# Mutations in a minibinder designed against a bacterial ASCH domain-containing protein

The target is a bacterial ASCH domain-containing protein.

Target sequence: MRALTIRQPWADAIAHGAKRVENRTWTTDYRGPLLIHAGAQWAEHVWGPSDGPDVRSAVLAVATLTDIHPSRRCCDPWGEWQPNVHHWVLTDVRTLARPVPATGRLSLWTPSDDLTEHINTILEDTP

Starting binder sequence: MSAAAFAARLIKRYPDNKRVTRRATIIGLRLDRIKDPEDRRRFVKAARKVLKEQGVEVSDSDFDQ

Structure prediction before any mutation:
């Protein structure tokens, strides 16, 4: 199990919306369960943290990372097509019944045993 | 109203504009989460301004469910 920190509001777009492609300039060989972690920072300056009820610094959902491929004018509307971007394809998004507070880290990171156990407990409560 | 309904309305009006699609998705999600009527009204005002700056016209009924 790994985790990816995503700036709001894009973490909400995955957890509660239809966003299933994340854009990164780096890749990994990892495939499998991926924690969707809402970072502390906000990506959209006009509607920052003070403008709405967005959760930050917490795990919002668990997804499956199934594919990473280079951007090629594909995966609209969420896939960007800049030449140095890779599309991270997410499936089976399971939104947690309650967000789980956690500090994010750069890149693809491994959740602590405590965080992993907390997530697994919440998933057992999630319908 | 669901986030999908708001986004679908704007996407149909401005097809092939992924900036509108992304913005409308976020606006819809935020509308679904705001419970206080005063906060909702303030958010709607801000959303209209941001959309207008991008050449997007919206009516009050676009924000209604």
């Amino acid at each position: 199990m790994r985790a990816l920190t995503i700036r709001q509001p894009w973490a909400d777009a995955i957890a509660h919306g239809a966003k299933r492609v994340e854009n990164r300039t780096w890749t990994t060989d990892y495939r499998g369960p991926l924690l969707i972690h809402a970072g502390a920072q906000w990506a959209e300056h006009v509607w920052g943290p003070s403008d709405g009820p967005d959760v930050r610094s917490a795990v919002l959902a668990v997804a499956t990372l199934t594919d990473i491929h280079p951007s090629r004018r594909c995966c609209d509307p969420w896939g960007e097509w800049q030449p140095n971007v890779h599309h991270w394809v997410l499936t089976d998004v399971r939104t947690l019944a309650r967000p789980v507070p956690a500090t994010g880290r750069l890149s693809l990171w491994t959740p602590s045993d405590d965080l992993t156990e907390h997530i697994n407990t919440i998933l057992e409560d999630t319908p | 109203m669901s986030a999908a309904a708001f986004a679908a309305r704007l996407i149909k009006r401005y097809p092939d504009n992924k900036r509108v699609t992304r913005r409308a998705t976020i606006i819809g999600l935020r509308l679904d989460r705001i419970k206080d009527p005063e906060d909702r009204r303030r958010f709607v005002k801000a959303a209209r301004k941001v959309l207008k700056e991008q050449g997007v016209e919206v009516s009050d009924s676009d924000f209604d469910q």

All structures and binding changes described here are computational predictions, and none is confirmed by measurement.

## Helix 2 of the binder

Trial 1. After the mutation R to Y at position 23, the predicted affinity for the target is lower than that of the starting design, the initial running best. A flexible, positive side chain in helix 2 gives way to an aromatic ring. Neither design has a reliable placement on the target, so contacts cannot explain the decline, and R23 stays.

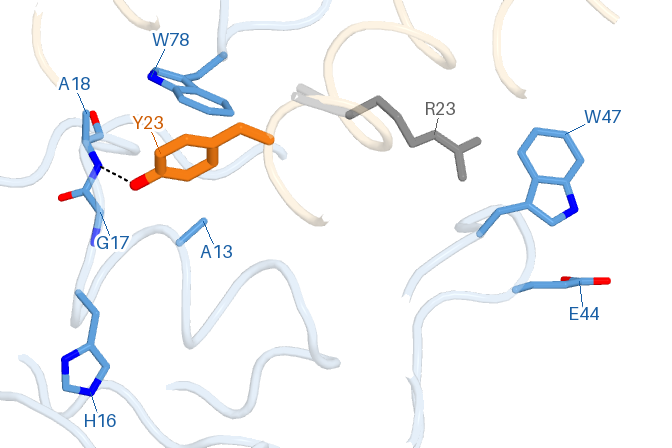
R to Y at binder position 23 with target A13, H16, W47 and W78, showing the old side chain in gray, the new one in orange and target residues in blue. Only one of the repeated predictions is pictured each time, with dashes for its possible hydrogen bonds; the discussion ignores those that don't recur across predictions.

Trial 2. The predicted binding outcome for I to A at position 26, compared with the running best, is a loss. Alanine removes most of a hydrophobic side chain from helix 2, which may leave less surface to bury. The binding geometry is uncertain both before and after, so this is only an inference. I26 is retained.

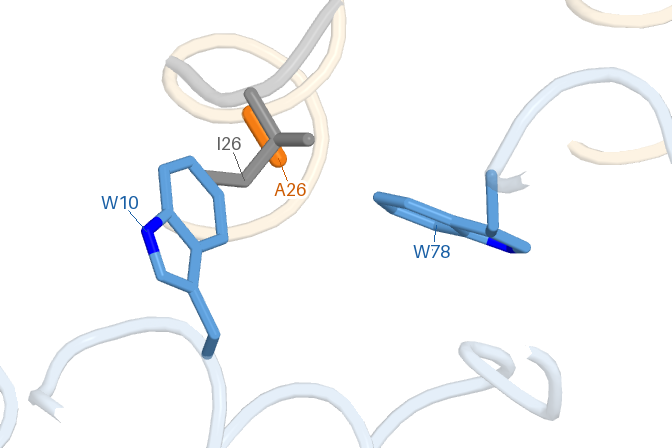
I to A at binder position 26 with target W10 and W78, the old binder overlaid on the new pose.

Trial 3. Given I to V at position 27, the variant is expected to roughly equal the running best in binding the target. Valine keeps the branched, hydrophobic character of isoleucine with one carbon fewer. I27 has no dependable contacts to compare, and V27 makes no consistent contact with the target. The mutation is not kept.

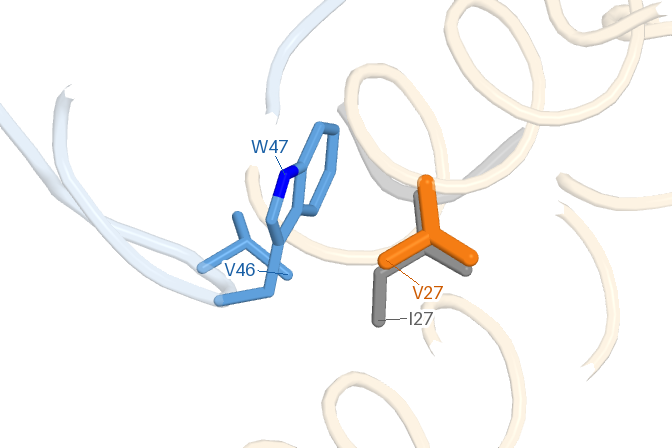
I to V at binder position 27 with target V46 and W47.

Trial 4. The mutation K to R at position 18 seems not to matter for predicted binding. Both side chains are long and positive, so the chemistry at this end of helix 2 changes little. Neither design settles into a trustworthy position on the target, and K18 remains.

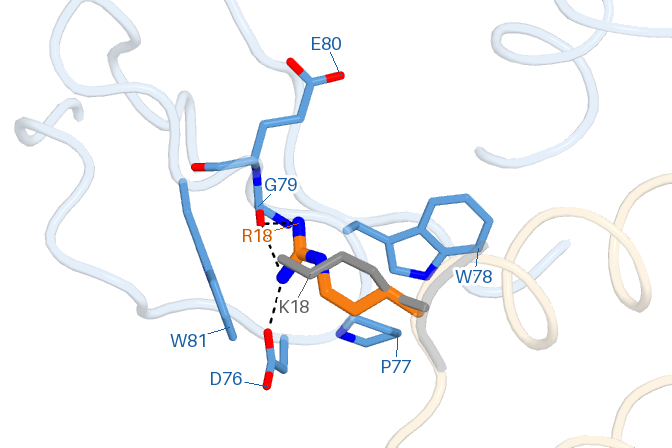
K to R at binder position 18 with the target loop from D76 to W81.

Trial 5. In the variant with R to T at position 22, predicted recognition of the target is poorer than in the running best. Threonine lacks the charge and reach of arginine and is less suited to a helix. Any of these could contribute, but with both complexes poorly defined, no lost contact can be identified. R22 is retained.

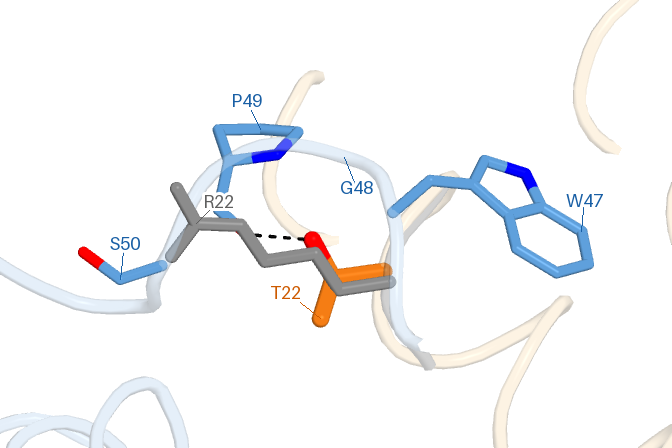
R to T at binder position 22 with target W47 to S50, the old binder overlaid on the new pose.

Trial 6. After R to Y at position 30, the predicted affinity for the target is higher. With R30 the binder has no well-defined placement. With Y30 it has one, in which the tyrosine lies against target P9, D12, W42, P53 and D54 and forms a hydrogen bond to D12. Aromatic rings pair well with proline and tryptophan, and tyrosine also offers a hydroxyl to a carboxylate, a combination that plausibly suits this mixed patch. The Y30 design becomes the running best.

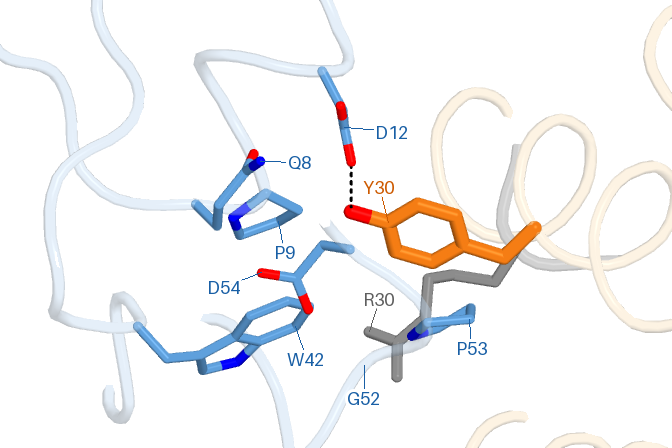
R to Y at binder position 30 with target P9, D12, W42, P53 and D54.

## Helices 2 and 3 near target D12, H16, W47 and W78

Trial 7. The predicted binding outcome for R to T at position 33, against the new running best, is a large loss. Binder R33 forms a salt bridge with target D12, rests against P53 and hydrogen bonds to the P53 backbone. Threonine is neutral and probably too short to take over these roles. The variant no longer docks reliably and is discarded.

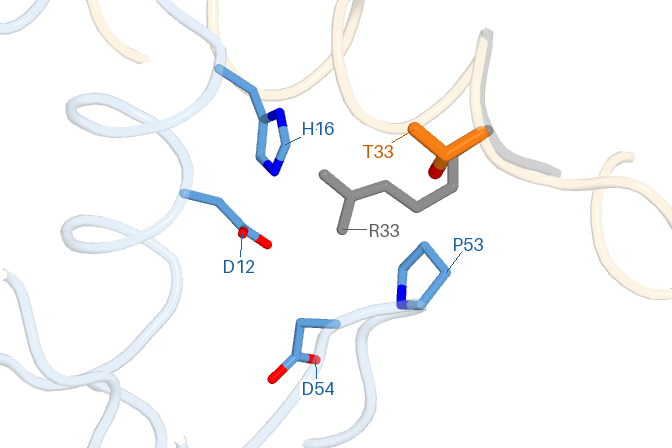
R to T at binder position 33 with target D12, H16 and P53, the variant overlaid on the earlier design's pose.

Trial 8. Given T to R at position 25, the variant is expected to fall far short of the running best in binding the target. The compact binder T25 sits against target W78, whereas the R25 variant has no clear binding geometry. Arginine can stack on tryptophan, but here its length and charge may be hard to accommodate between helix 2 and the target loop. T25 stays.

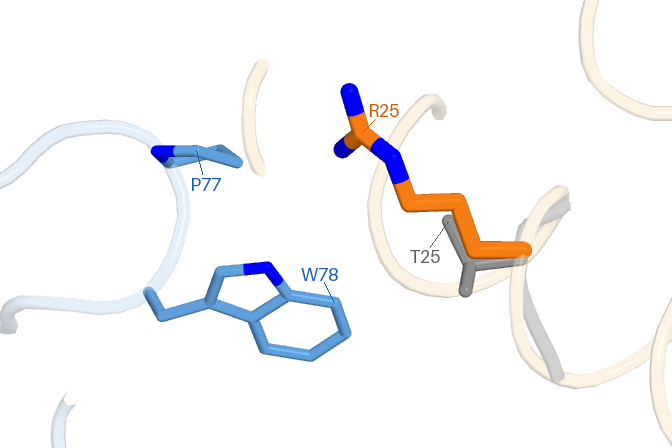
T to R at binder position 25 with target P77 and W78, the variant overlaid on the earlier design's pose.

Trial 9. The mutation L to F at position 29 seems to hurt predicted binding severely. Binder L29 lies against target H16 and G17, and with F29 the placement of the binder becomes uncertain. Because glycine has no side chain, the binder meets the target backbone here, and a larger, rigid ring may not fit. Hydrophobicity alone appears insufficient, and L29 is retained.

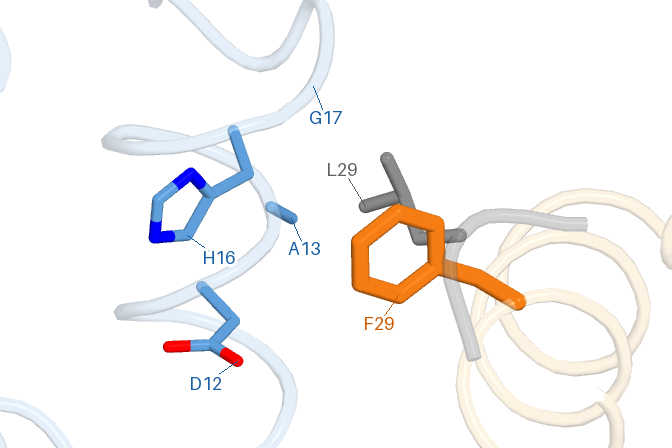
L to F at binder position 29 with target D12, A13, H16 and G17.

Trial 10. In the variant with R to E at position 33, predicted recognition of the target is much poorer than in the running best. Glutamate can neither replace the salt bridge to target D12 nor donate a hydrogen bond to the P53 backbone, and it may repel D12. The complex loses its defined arrangement. Since neutral threonine also fares badly, the likely common cause is removal of the long, positive arginine. R33 stays.

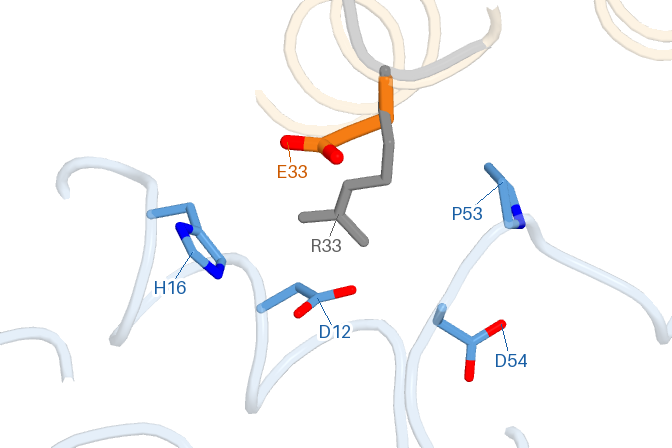
R to E at binder position 33 with target D12, H16 and P53, the variant overlaid on the earlier design's pose.

Trial 11. After I to R at position 27, the predicted affinity for the target is much lower. In the running best, binder I27 contacts target W47, while the R27 variant cannot be placed with any certainty. The site probably prefers a compact nonpolar group to a long, charged one. That fits the neutral result for valine, although valine is tested only before Y30 is present. I27 is retained.

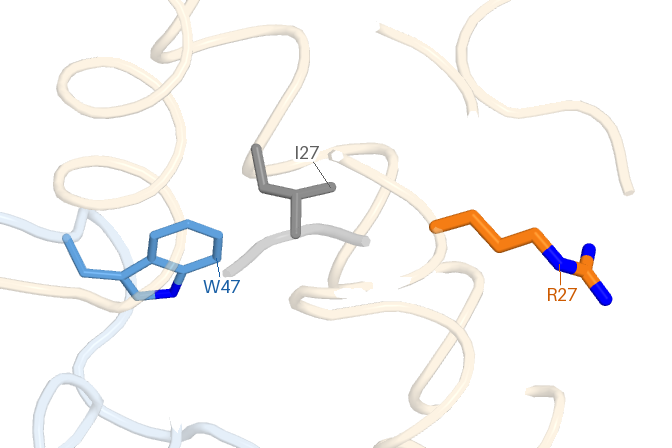
I to R at binder position 27 with target W47, the variant overlaid on the earlier design's pose.

Trial 12. The predicted binding outcome for F to V at position 43, compared with the running best, is a large loss. Binder F43 reaches from helix 3 to the same target W47 that I27 touches. Valine is also hydrophobic, but the variant has no dependable docking position. The shorter side chain may fail to reach the tryptophan, or may weaken the packing between the binder's own helices. F43 stays.

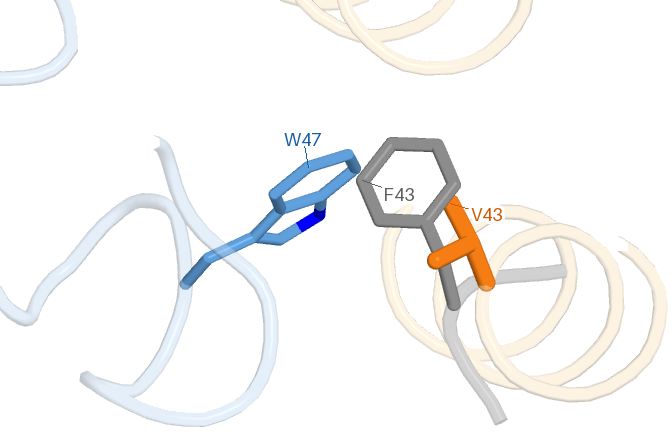
F to V at binder position 43 with target W47.

## Positions facing target V46, H16 and D76, and the binder's N terminus

Trial 13. Given R to L at position 23, the variant is expected to far surpass the running best in binding the target. Binder R23 only grazes target H45, V46 and W47, and L23 makes similarly faint contact with W10 and V46, so direct contacts explain little. Elsewhere, binder I26 gains contact with target D12, binder R42 hydrogen bonds to the backbone of target S50, and binder F43 meets target D51. Binder Y30 loses contact with target W42.

One interpretation is that a medium-sized, helix-favoring aliphatic residue lets the binder seat better beside this largely nonpolar patch. Removing the charge is probably not the whole reason, since the bulkier tyrosine lowers predicted affinity in trial 1, albeit in the starting design. The design with L23 and Y30 becomes the running best.

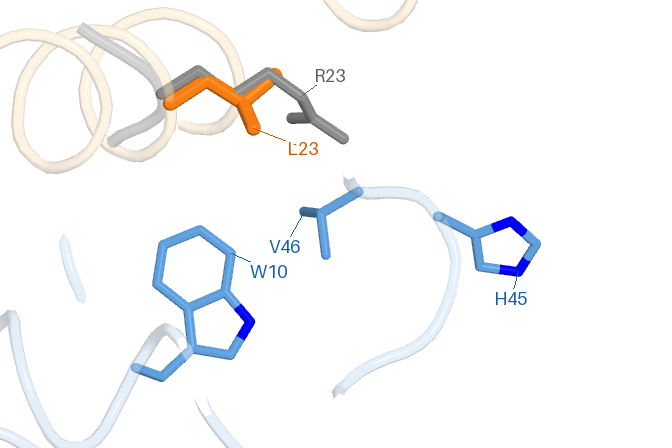
R to L at binder position 23 with target W10, H45 and V46.

Trial 14. The mutation L to I at position 29 seems to make little difference to predicted binding. I29 rests on target H16 and G17 just as L29 does. The two isomers share size and hydrophobicity, so the site appears to tolerate a shift in branching more readily than the added bulk of phenylalanine. The running best keeps L29.

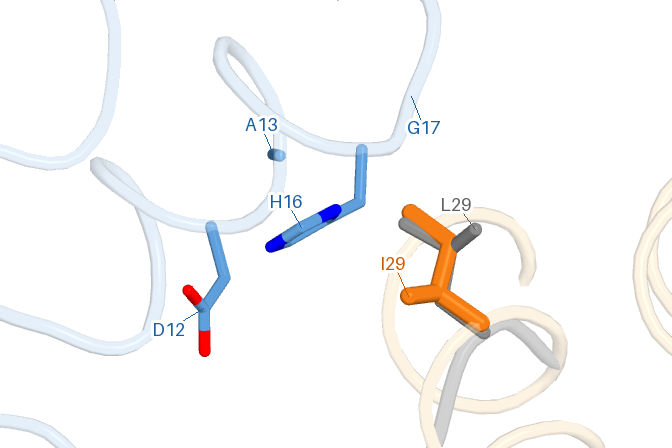
L to I at binder position 29 with target D12, A13, H16 and G17.

Trial 15. In the variant with A to V at position 3, predicted recognition of the target is improved over the running best. This position lies in a loop at the binder's N terminus, and neither residue makes sustained contact with the target. Interface contacts therefore do not explain the gain. V3 joins L23 and Y30 in the running best.

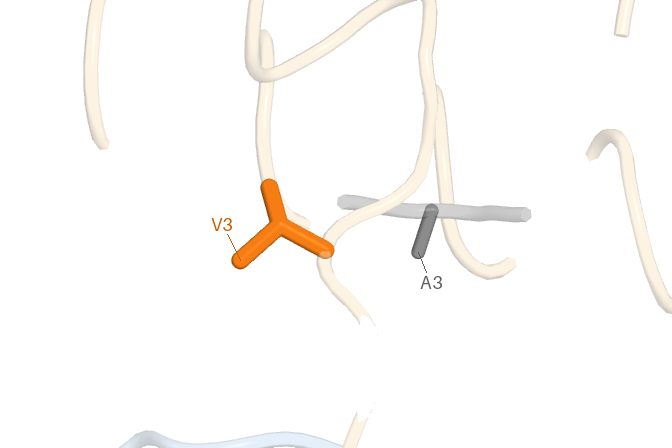
A to V at binder position 3, the old binder overlaid on the new pose, with no target residue close enough to draw.

Trial 16. After K to M at position 18, the predicted affinity for the target is about the same. Binder K18 touches target D76, P77 and W81, with a salt bridge to D76 and a hydrogen bond to the G79 backbone. M18 keeps only the packing against D76 and P77, and binder R22 also loses its salt bridge to target E80. These polar links may contribute little overall, perhaps because water competes for them. As arginine also makes little difference in the starting design, a long side chain may suffice here. K18 remains.

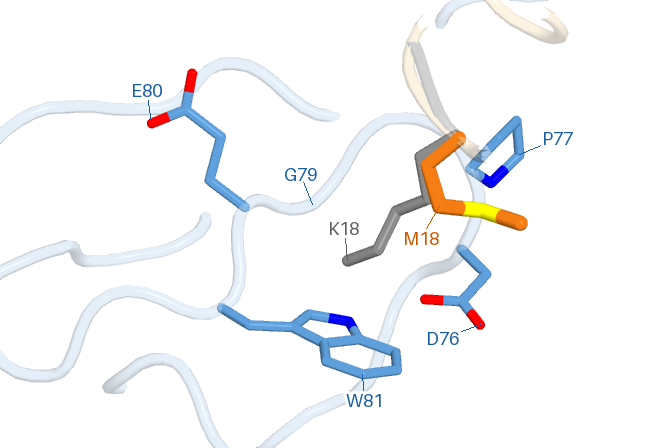
K to M at binder position 18 with target D76, P77, G79, E80 and W81.

Trial 17. The predicted binding outcome for L to N at position 29, against the running best, is a large loss. The leucine's contact with target H16 and G17 gives way to a complex with no reliable geometry. Asparagine is only somewhat smaller, but it is polar and less favorable in a helix. Together with the phenylalanine and isoleucine results, this suggests a need for both aliphatic character and moderate size. L29 stays.

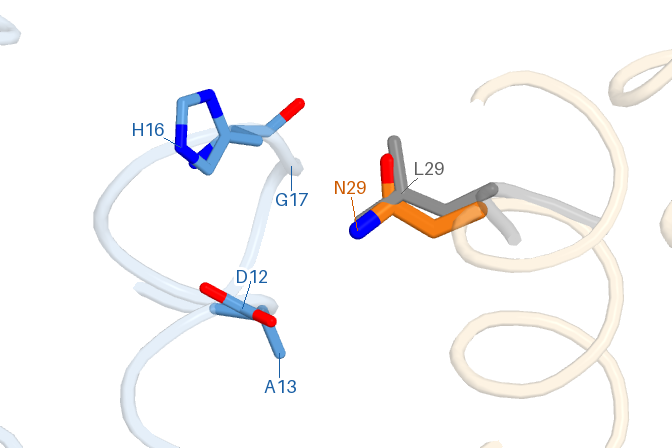
L to N at binder position 29 with target D12, A13, H16 and G17, the variant overlaid on the earlier design's pose.

## The whole interface

The best design overall carries A to V at position 3, R to L at position 23 and R to Y at position 30. It is predicted to bind far better than the starting design, and its modelled interface is well defined.

Final binder sequence: MSVAAFAARLIKRYPDNKRVTRLATIIGLYLDRIKDPEDRRRFVKAARKVLKEQGVEVSDSDFDQ

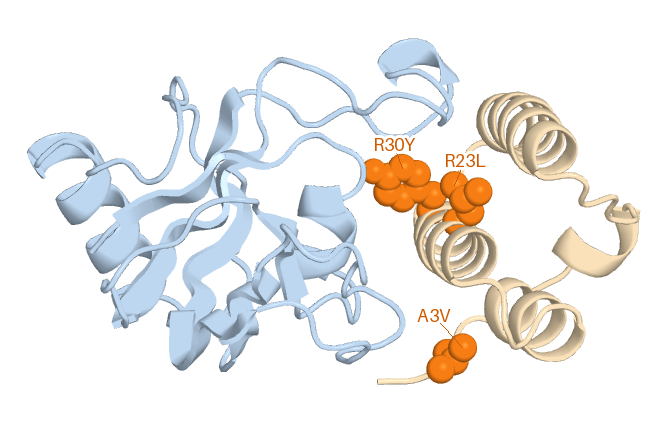
The final complex, with the target in pale blue, the binder in pale orange and side chains that differ from the start as orange spheres.

The predictions favor a binder that lays helix 2 across the target's tryptophans and prolines, supported by helix 3. Around target D12, they favor tyrosine at binder position 30, which hydrogen bonds to D12 and contacts P9, W47 and P53, and arginine at position 33 for a salt bridge.

The nonpolar contacts call for side chains of matched size. Binder I26 covers target P9, W10, D12, A13 and W47. Target W47 is also met by a compact aliphatic residue at binder position 27, an aromatic ring at position 43 and the untested V50. Position 29 favors leucine or isoleucine against target H16 and G17. Position 23 favors leucine despite little direct contact, and the benefit of valine at position 3 is unexplained.

At target W78, the predictions favor keeping the small binder T25 and the long R22, which also reaches target W10, the P77 backbone and E80. Position 18 appears tolerant, and its charge dispensable. The changes they disfavor are shortening binder residues 22, 26 or 43, placing arginine at 25 or 27, placing tyrosine at 23, putting a bulky ring or polar amide at 29, and removing or reversing the positive charge at 33.